# Fitting a helical minibinder to a DinB family protein

How does a small helical protein hold on to a surface that mixes hydrophobic patches with histidines and positively charged side chains? Nonpolar groups favor burial, while polar groups need partners to replace the water they lose. That is the problem posed by our target, a DinB family protein from Croceimicrobium. All structures here are computer models, and every effect on binding is predicted from them rather than measured.

The target sequence: MNRAEILDKLSAQHQDLMAYLSKLDDDQIHQQKEGKWSALQNMDHLLKSIQVVNPAVRKPGFLLRQAFGRPNREARSYEGLVQRYQERLQGAEAKAPKQYEAADSRQLNRQDVLKEYDQEVQRLLQYLGKVKEAKLDRTLLPHPLLGKLLMRELFYFMHYHTIHHWEAIKKSVA

The starting binder, 67 residues long: SEEFIEEVFEEFLKRFGLEPPNSPEERERQRNLRETLVLFASINGFDPDDLKAAVDDFAGWVQLFLQ

Predicted structure:
């Protein structure tokens, strides 16, 4: 996918997710099954993830190349990145260190989490709307599970990561 | 500093029970984690006087991408 296609895909996903969440009442958005996150805890997690991504992708390309090197391959397809993530997640969950729990769902403020998430997604989309196509293929960012990604692949990851947690949200309210 | 970053990484490995790597997969995993720490440090910085907080913050960031 080119920059414009990625932008459209992320924008449409965001509008659909926000519409879905707006229909949940407070009992639903805090509902938890044993050992699983609530919808709001999943959203707080997505918020914290994008808060890391926004400053990362904005770093000058030459500084990223100095720190992480230059790409020696082309970007994977969207489907190829998703498959790689799913394979690594399957193995890594058995061996990954587990951080102690997310904040209690009822300690999270629904309005603050969703407003901040919307703001961070809009910030990401604004950057993606002006970034040069070449930067998507000429810069690397490290991922703790996937290794060094081309910036294009990081945006693919951001789209699928939202799907992954949205599926968990649907299960939490089911 | 690079010295403090190495100290954070060594303490992270110790606290989370990550033994010295004995397979290509574990060597790759620990290399990915080390590079992730470099990015984390460049974005968030550290208090060089509080190793425990730095390790806790890094561990939290890693979890954002393993879930």
């Amino acid at each position: 996918m080119n920059r414009a296609e990625i932008l459209d895909k992320l924008s449409a996903q965001h509008q659909d997710l926000m519409a879905y969440l707006s229909k949940l009442d407070d009992d639903q958005i805090h509902q938890q099954k044993e050992g699983k996150w609530s919808a709001l805890q999943n959203m707080d997690h997505l918020l914290k993830s994008i808060q890391v991504v926004n400053p990362a992708v904005r770093k000058p390309g030459f500084l990223l190349r100095q720190a992480f090197g230059r790409p020696n391959r082309e970007a994977r397809s969207y489907e190829g990145l998703v498959q790689r993530y799913q394979e690594r997640l399957q193995g890594a969950e058995a061996k990954a260190p587990k951080q102690y729990e997310a904040a209690d769902s009822r300690q999270l403020n629904r309005q603050d989490v969703l407003k901040e998430y919307d703001q961070e997604v809009q910030r990401l989309l604004q950057y993606l709307g002006k970034v040069k196509e070449a930067k998507l293929d000429r810069t690397l960012l490290p991922h703790p599970l996937l290794g060094k990604l081309l910036m294009r692949e990081l945006f693919y990851f951001m789209h699928y990561h939202t799907i992954h947690h949205w599926e968990a949200i649907k299960k939490s309210v089911a | 500093s690079e010295e403090f970053i190495e100290e954070v990484f060594e303490e992270f490995l110790k606290r989370f029970g990550l033994e010295p790597p004995n397979s290509p997969e574990e060597r790759e995993r620990q290399r990915n984690l080390r590079e992730t720490l470099v990015l984390f440090a460049s974005i968030n910085g550290f208090d060089p006087d509080d190793l425990k907080a730095a390790v806790d913050d890094f561990a939290g960031w890693v979890q954002l991408f393993l879930q």

Each candidate carries one or more substitutions and is compared with the working design, the best so far. Substitutions always refer to the binder.

## The third helix and its neighbors

We begin with Q63S/F65R. Q63 only grazes the target's H45 and P97, while F65 nestles among its V52, V53, H143, P144 and F157. Predicted binding is reduced. S63 rests on the target's Y100, but R65 makes only glancing contacts, and backbone hydrogen bonds from the binder's S42, L64 and Q67 disappear. A charged side chain probably suits this largely nonpolar pocket poorly, though the two substitutions cannot be separated.

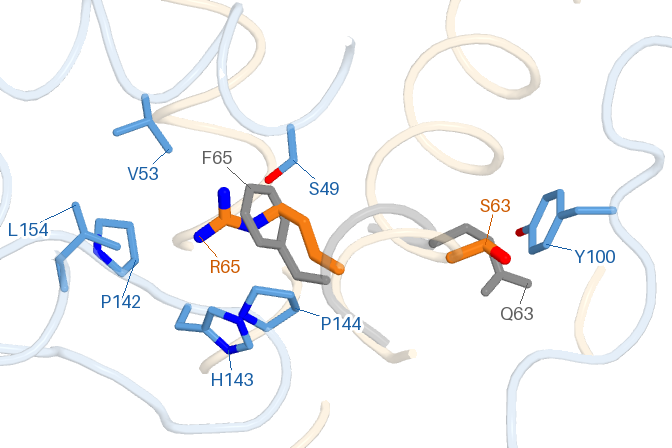
F65R and Q63S near the target's V53, Y100, H143 and P144, with old side chains gray, new ones orange and target residues blue. Here and below, any dashes link polar atoms that lie close in one sampled model; only those that persist from model to model count as bonds in the text.

In N32G/W61F, the original N32 lies against the target's P144 and G147, and W61 against its V52. This pair greatly reduces predicted binding. F61 still reaches V52, but G32 has no lasting contact, and the binder's E28 loses its salt bridge to the target's R88. Glycine may both remove useful packing and loosen the second helix.

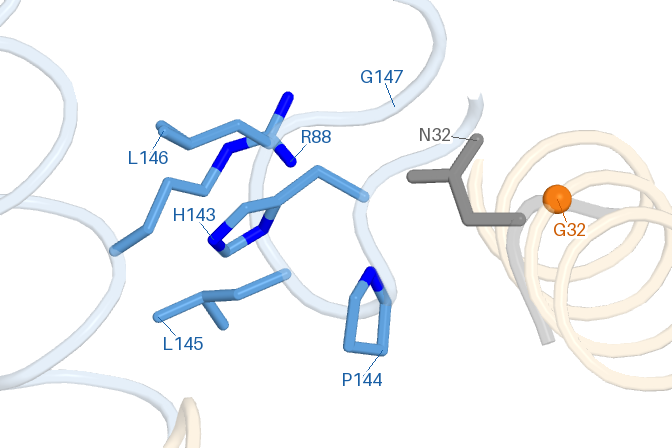
N32G beside the target's R88 and the loop from H143 to G147.

Next comes F16L/R29K/L39M. F16 touches the target's P97, R29 hydrogen-bonds to its K95 backbone, and L39 sits among its A56, F68, L141 and P142. Again, predicted binding is sharply reduced. L16 keeps P97, but K29 lets go of the target and M39 retains only F68 and P142. Either loss could contribute, and flexible methionine may fill this patch less snugly than leucine.

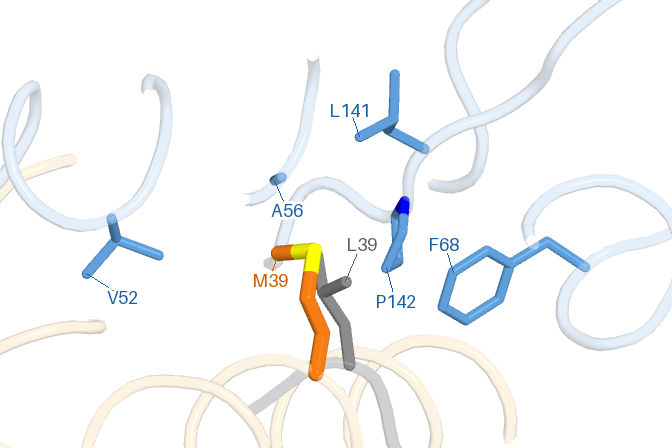
L39M among the target's A56, F68, L141 and P142.

N32R/A59N replaces the asparagine at the target's P144 and G147, along with an alanine that has no regular partner. The result is reduced predicted binding. R32 gains a salt bridge to the target's E93 and hydrogen bonds to its P144 and L145 backbone, while N59 merely brushes Q99. However, R32 also approaches the target's positive R88, which loses its bridge to the binder's E28. Repulsion may outweigh the new bonds.

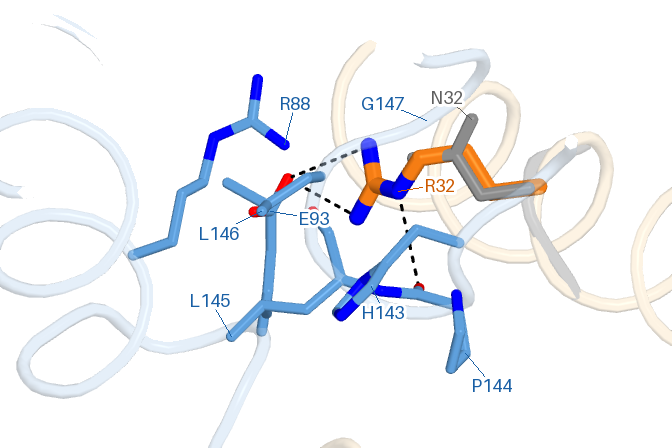
N32R with the target's R88, E93, P144 and L145.

Now consider F16I/W61Y/L66T, whose original residues rest on the target's P97, V52 and L145, respectively. Predicted binding is improved, and this becomes the working design. All those contacts survive, T66 also reaches P144, and the backbone of the binder's L64 gains a hydrogen bond to the target's H161. Smaller side chains may let the third helix settle more closely, but no single substitution can take the credit.

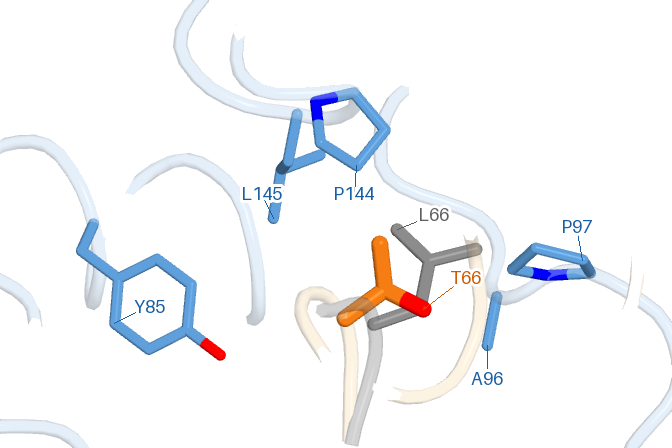
L66T next to the target's Y85, P144 and L145.

## The hydrophobic patches and their polar edges

With E35I/I43L, we alter a glutamate that lies against the target's P142 and forms a salt bridge with its K148, and an isoleucine on its P55 and A56. Here predicted binding is reduced. I35 still touches both partners, and L43 adds the target's K59 to its contacts, but the salt bridge is gone. Losing that charge pairing is the likeliest explanation.

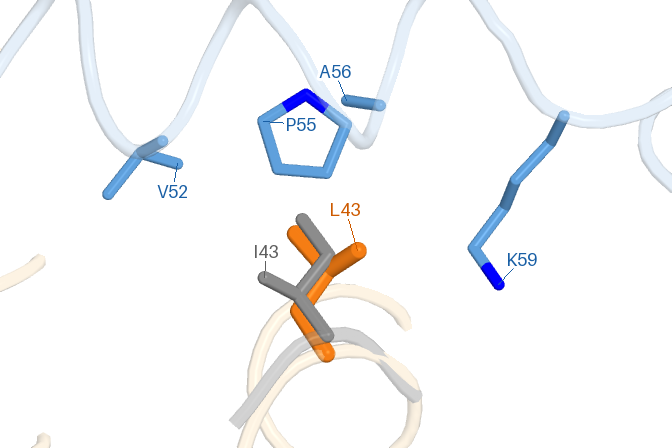
I43L beside the target's P55, A56 and K59.

I16P/F65L changes the residue on the target's P97 and the ring in the pocket around its V53 and F157. Predicted binding is essentially unchanged, so the working design stays. P16 hardly reaches P97, and L65 keeps only H143 and P144, forming a backbone hydrogen bond to H143. The thinner packing does not explain this tolerance, but leucine, unlike the earlier arginine, at least keeps the position nonpolar.

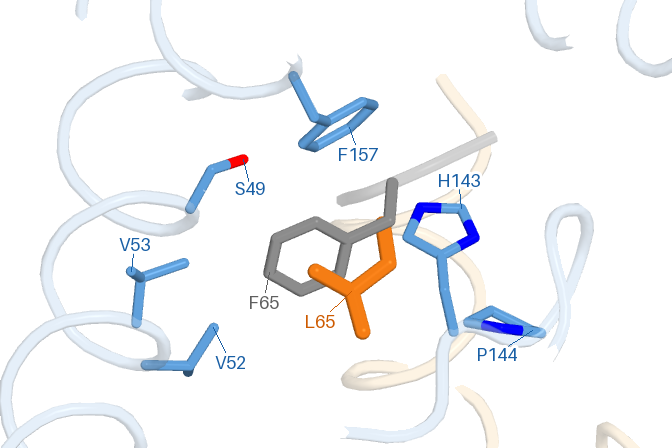
F65L with the target's V52, V53, H143, P144 and F157.

Take V38I/S42N, where V38 leans on the target's F68 and S42 now only skims its K59. Predicted binding is about the same, and neither substitution is kept. The new residues reproduce those contacts, and the binder's E28 picks up a salt bridge to the target's R84. These positions seem to have room for modest enlargement.

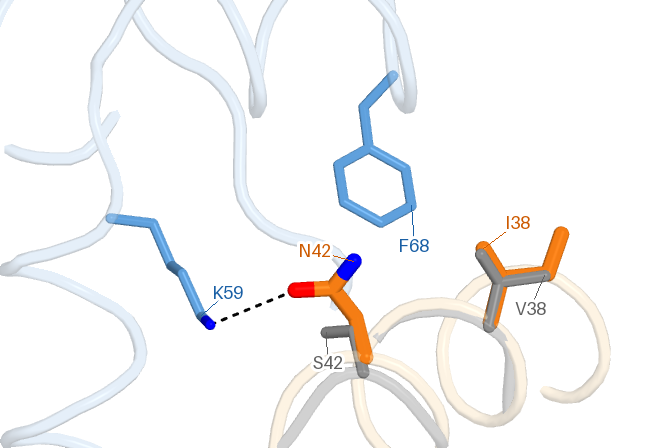
V38I and S42N facing the target's F68 and K59.

In R29E/L64K, R29 starts with little more than a brush against the target's K95. L64 lies against its H45, K48 and S49, with backbone hydrogen bonds to H45, S49 and H161. The candidate shows reduced predicted binding. Although E29 forms a salt bridge with K95, K64 loses the bonds to S49 and H161. A lysine beside the target's K48 may be unfavorable enough to shift the backbone.

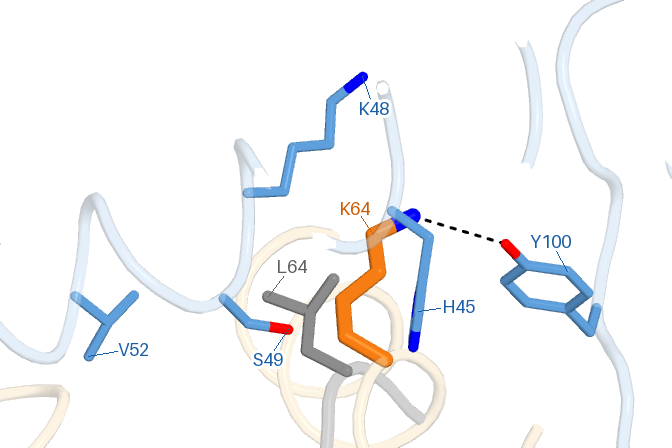
L64K near the target's H45, K48 and S49.

V38Y/Q63G replaces the valine on the target's F68 and a glutamine that now rests on Y100 and hydrogen-bonds to its backbone. This leaves predicted binding roughly unchanged, and the pair is set aside. Y38 finds no stable partner and G63 makes only faint contact, but the binder's Q67 now meets Y100, and R29 meets the target's E93. Gains and losses may cancel.

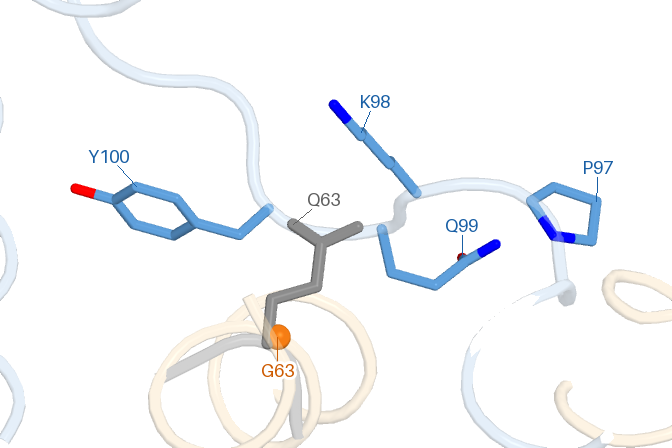
Q63G alongside the target's P97 to Y100.

E35D comes alone, shortening the residue that touches the target's P142 and pairs with its K148. It improves predicted binding and enters the working design. D35 keeps both the P142 contact and the salt bridge, although it no longer packs against K148. The gain belongs to this substitution, perhaps because a shorter acid gives up less flexibility to make the same charge pair.

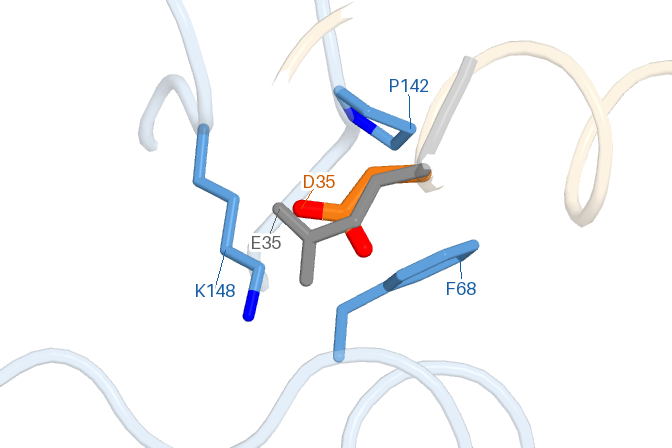
E35D with the target's F68, P142 and K148.

Then we have L39F/K52R/Q63M. L39 occupies the patch around the target's F68 and P142, the binder's K52 has no consistent contact, and Q63 rests on the target's Y100. Predicted binding is greatly reduced. F39 keeps leucine's partners, R52 remains unengaged, and M63 adds the target's A96. Yet D35 loses P142 and its K148 salt bridge, and V38 loses F68. The larger ring may push its neighbors off the surface.

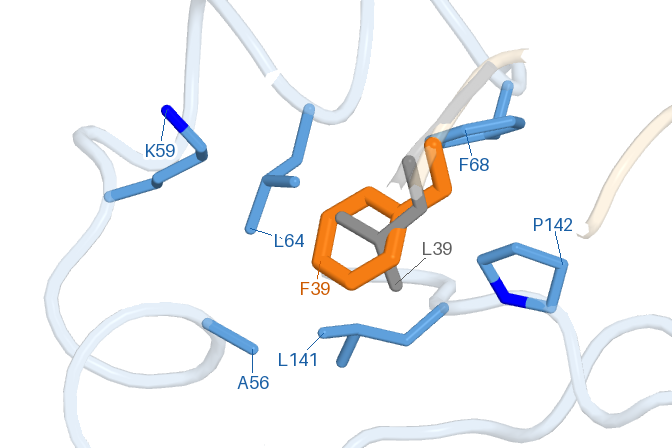
L39F among the target's A56, K59, F68, L141 and P142.

## The binder's C-terminal end and second helix

E28D/T66E/Q67W involves the salt bridge to the target's R88, the threonine on its P144 and L145, and the terminal glutamine, which touches W37 and binds H164 and H165 through its backbone. We find reduced predicted binding. D28 preserves the bridge, but E66 loses P144, and W67 moves to Q99, giving up W37 and H164. The binder's F65 also loses the target's S49 and V52, suggesting that the end of the helix sits less well.

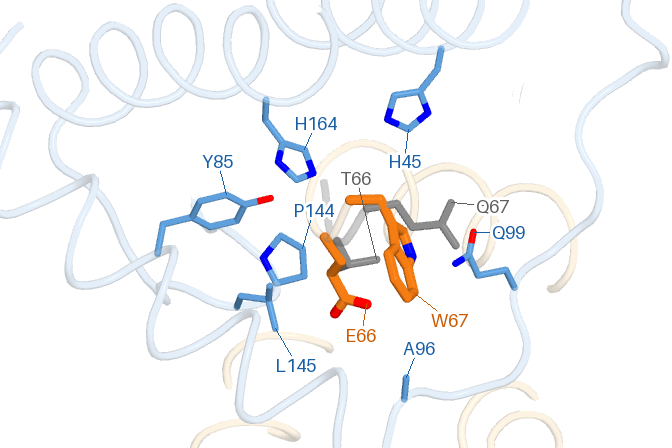
Q67W and T66E near the target's Q99, P144, L145 and H164.

G60V adds a side chain where the binder scarcely meets the target's Y100. Predicted binding is effectively unchanged, and glycine stays. V60 does pack against Y100, and D35 reaches the target's F68, but Q67 loses its backbone hydrogen bond to H164. The added packing may simply offset that loss.

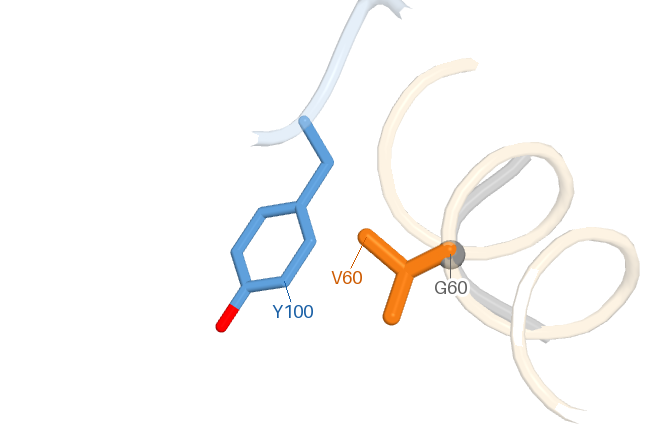
G60V beside the target's Y100.

S23T/Q63G combines a loop position that stays clear of the target with the glutamine on its Y100. For this pair, predicted binding is improved, and both substitutions are carried forward. T23 remains out of contact and G63 only grazes the surface, but Q67 gains a hydrogen bond to the Y100 backbone, and D35 touches F68. Removing the side chain at 63 may make room for Q67. Still, Q63G brought no gain alongside V38Y, so its own contribution is uncertain.

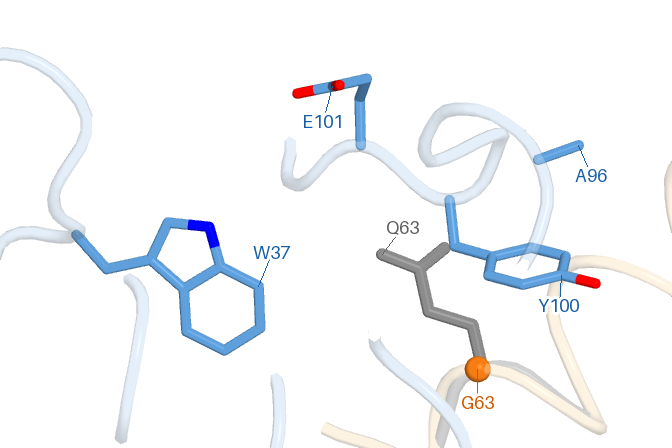
Q63G with the target's W37, A96, Y100 and E101.

T36S removes a methyl group from a residue lying on the target's P144. Predicted binding is nearly unchanged, and threonine is retained. S36 still meets P144, although the binder's N32 loses that contact and F65 loses the target's V52. The methyl group appears dispensable.

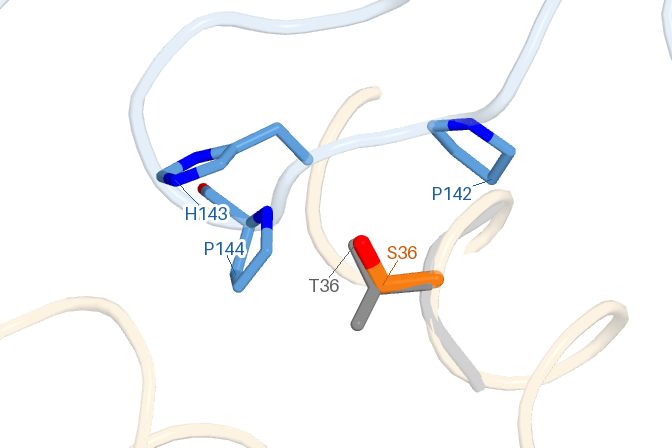
T36S against the target's P142, H143 and P144.

In R29W/D35W/L39I, R29 has by now no persistent contact, D35 holds the salt bridge to the target's K148, and L39 fills the patch at its F68 and P142. Predicted binding is severely reduced. The model cannot place this binder reliably, so there are no new contacts to interpret. Losing the acid, adding bulky rings and reshaping position 39 could each contribute.

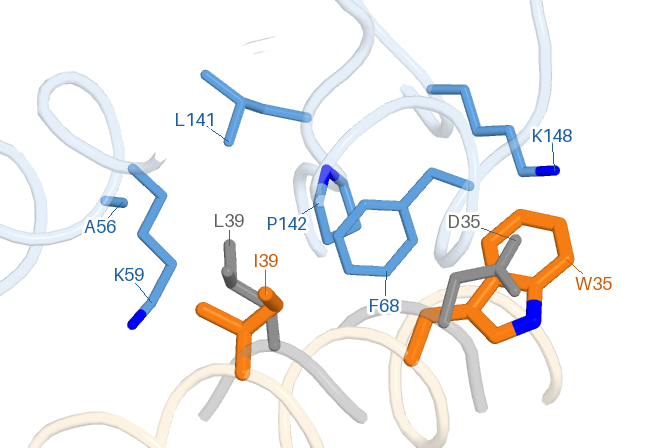
L39I and D35W near the target's F68, L141, P142 and K148.

## The whole interface

The best design overall carries F16I/S23T/E35D/W61Y/Q63G/L66T. Its predicted binding is greatly improved over the start, and its interface is modelled with confidence.

Its sequence: SEEFIEEVFEEFLKRIGLEPPNTPEERERQRNLRDTLVLFASINGFDPDDLKAAVDDFAGYVGLFTQ

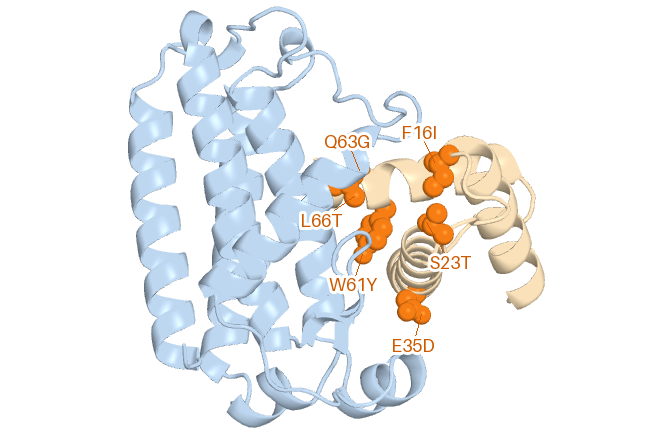
The final complex, with the target pale blue, the binder pale orange and the side chains that differ from the start as orange spheres.

So what does this target want? On the binder's second helix, the predictions favor leucine at 39 against the target's A56, F68, L141 and P142, supported by I43. Candidates with methionine, phenylalanine or isoleucine at 39 all fare much worse, though always with other substitutions present. Position 35 prefers an acid facing the target's K148, and aspartate over glutamate is the one gain traced to a single substitution. An acid at 28 pairs with the target's R88, and asparagine at 32 fits against its P144 loop.

At the binder's C-terminal end, the predictions favor Y61 on the target's V52, leucine at 64 with its backbone bonded to H45, S49 and H161, and a nonpolar residue at 65, where phenylalanine makes the fullest contact. Compact T66 covers the target's P144 and L145, while glycine at 63 accompanies Q67's hydrogen bond to Y100. Positions 36, 38, 42 and 60 tolerate the substitutions tried.

The predictions, mostly from combined substitutions, argue against positive charge at 32, 64 or 65, glycine at 32, loss of the acid at 35, and extra bulk at 39 or 67. They favor side chains that fit without displacing the hydrogen bonds and salt bridges around them.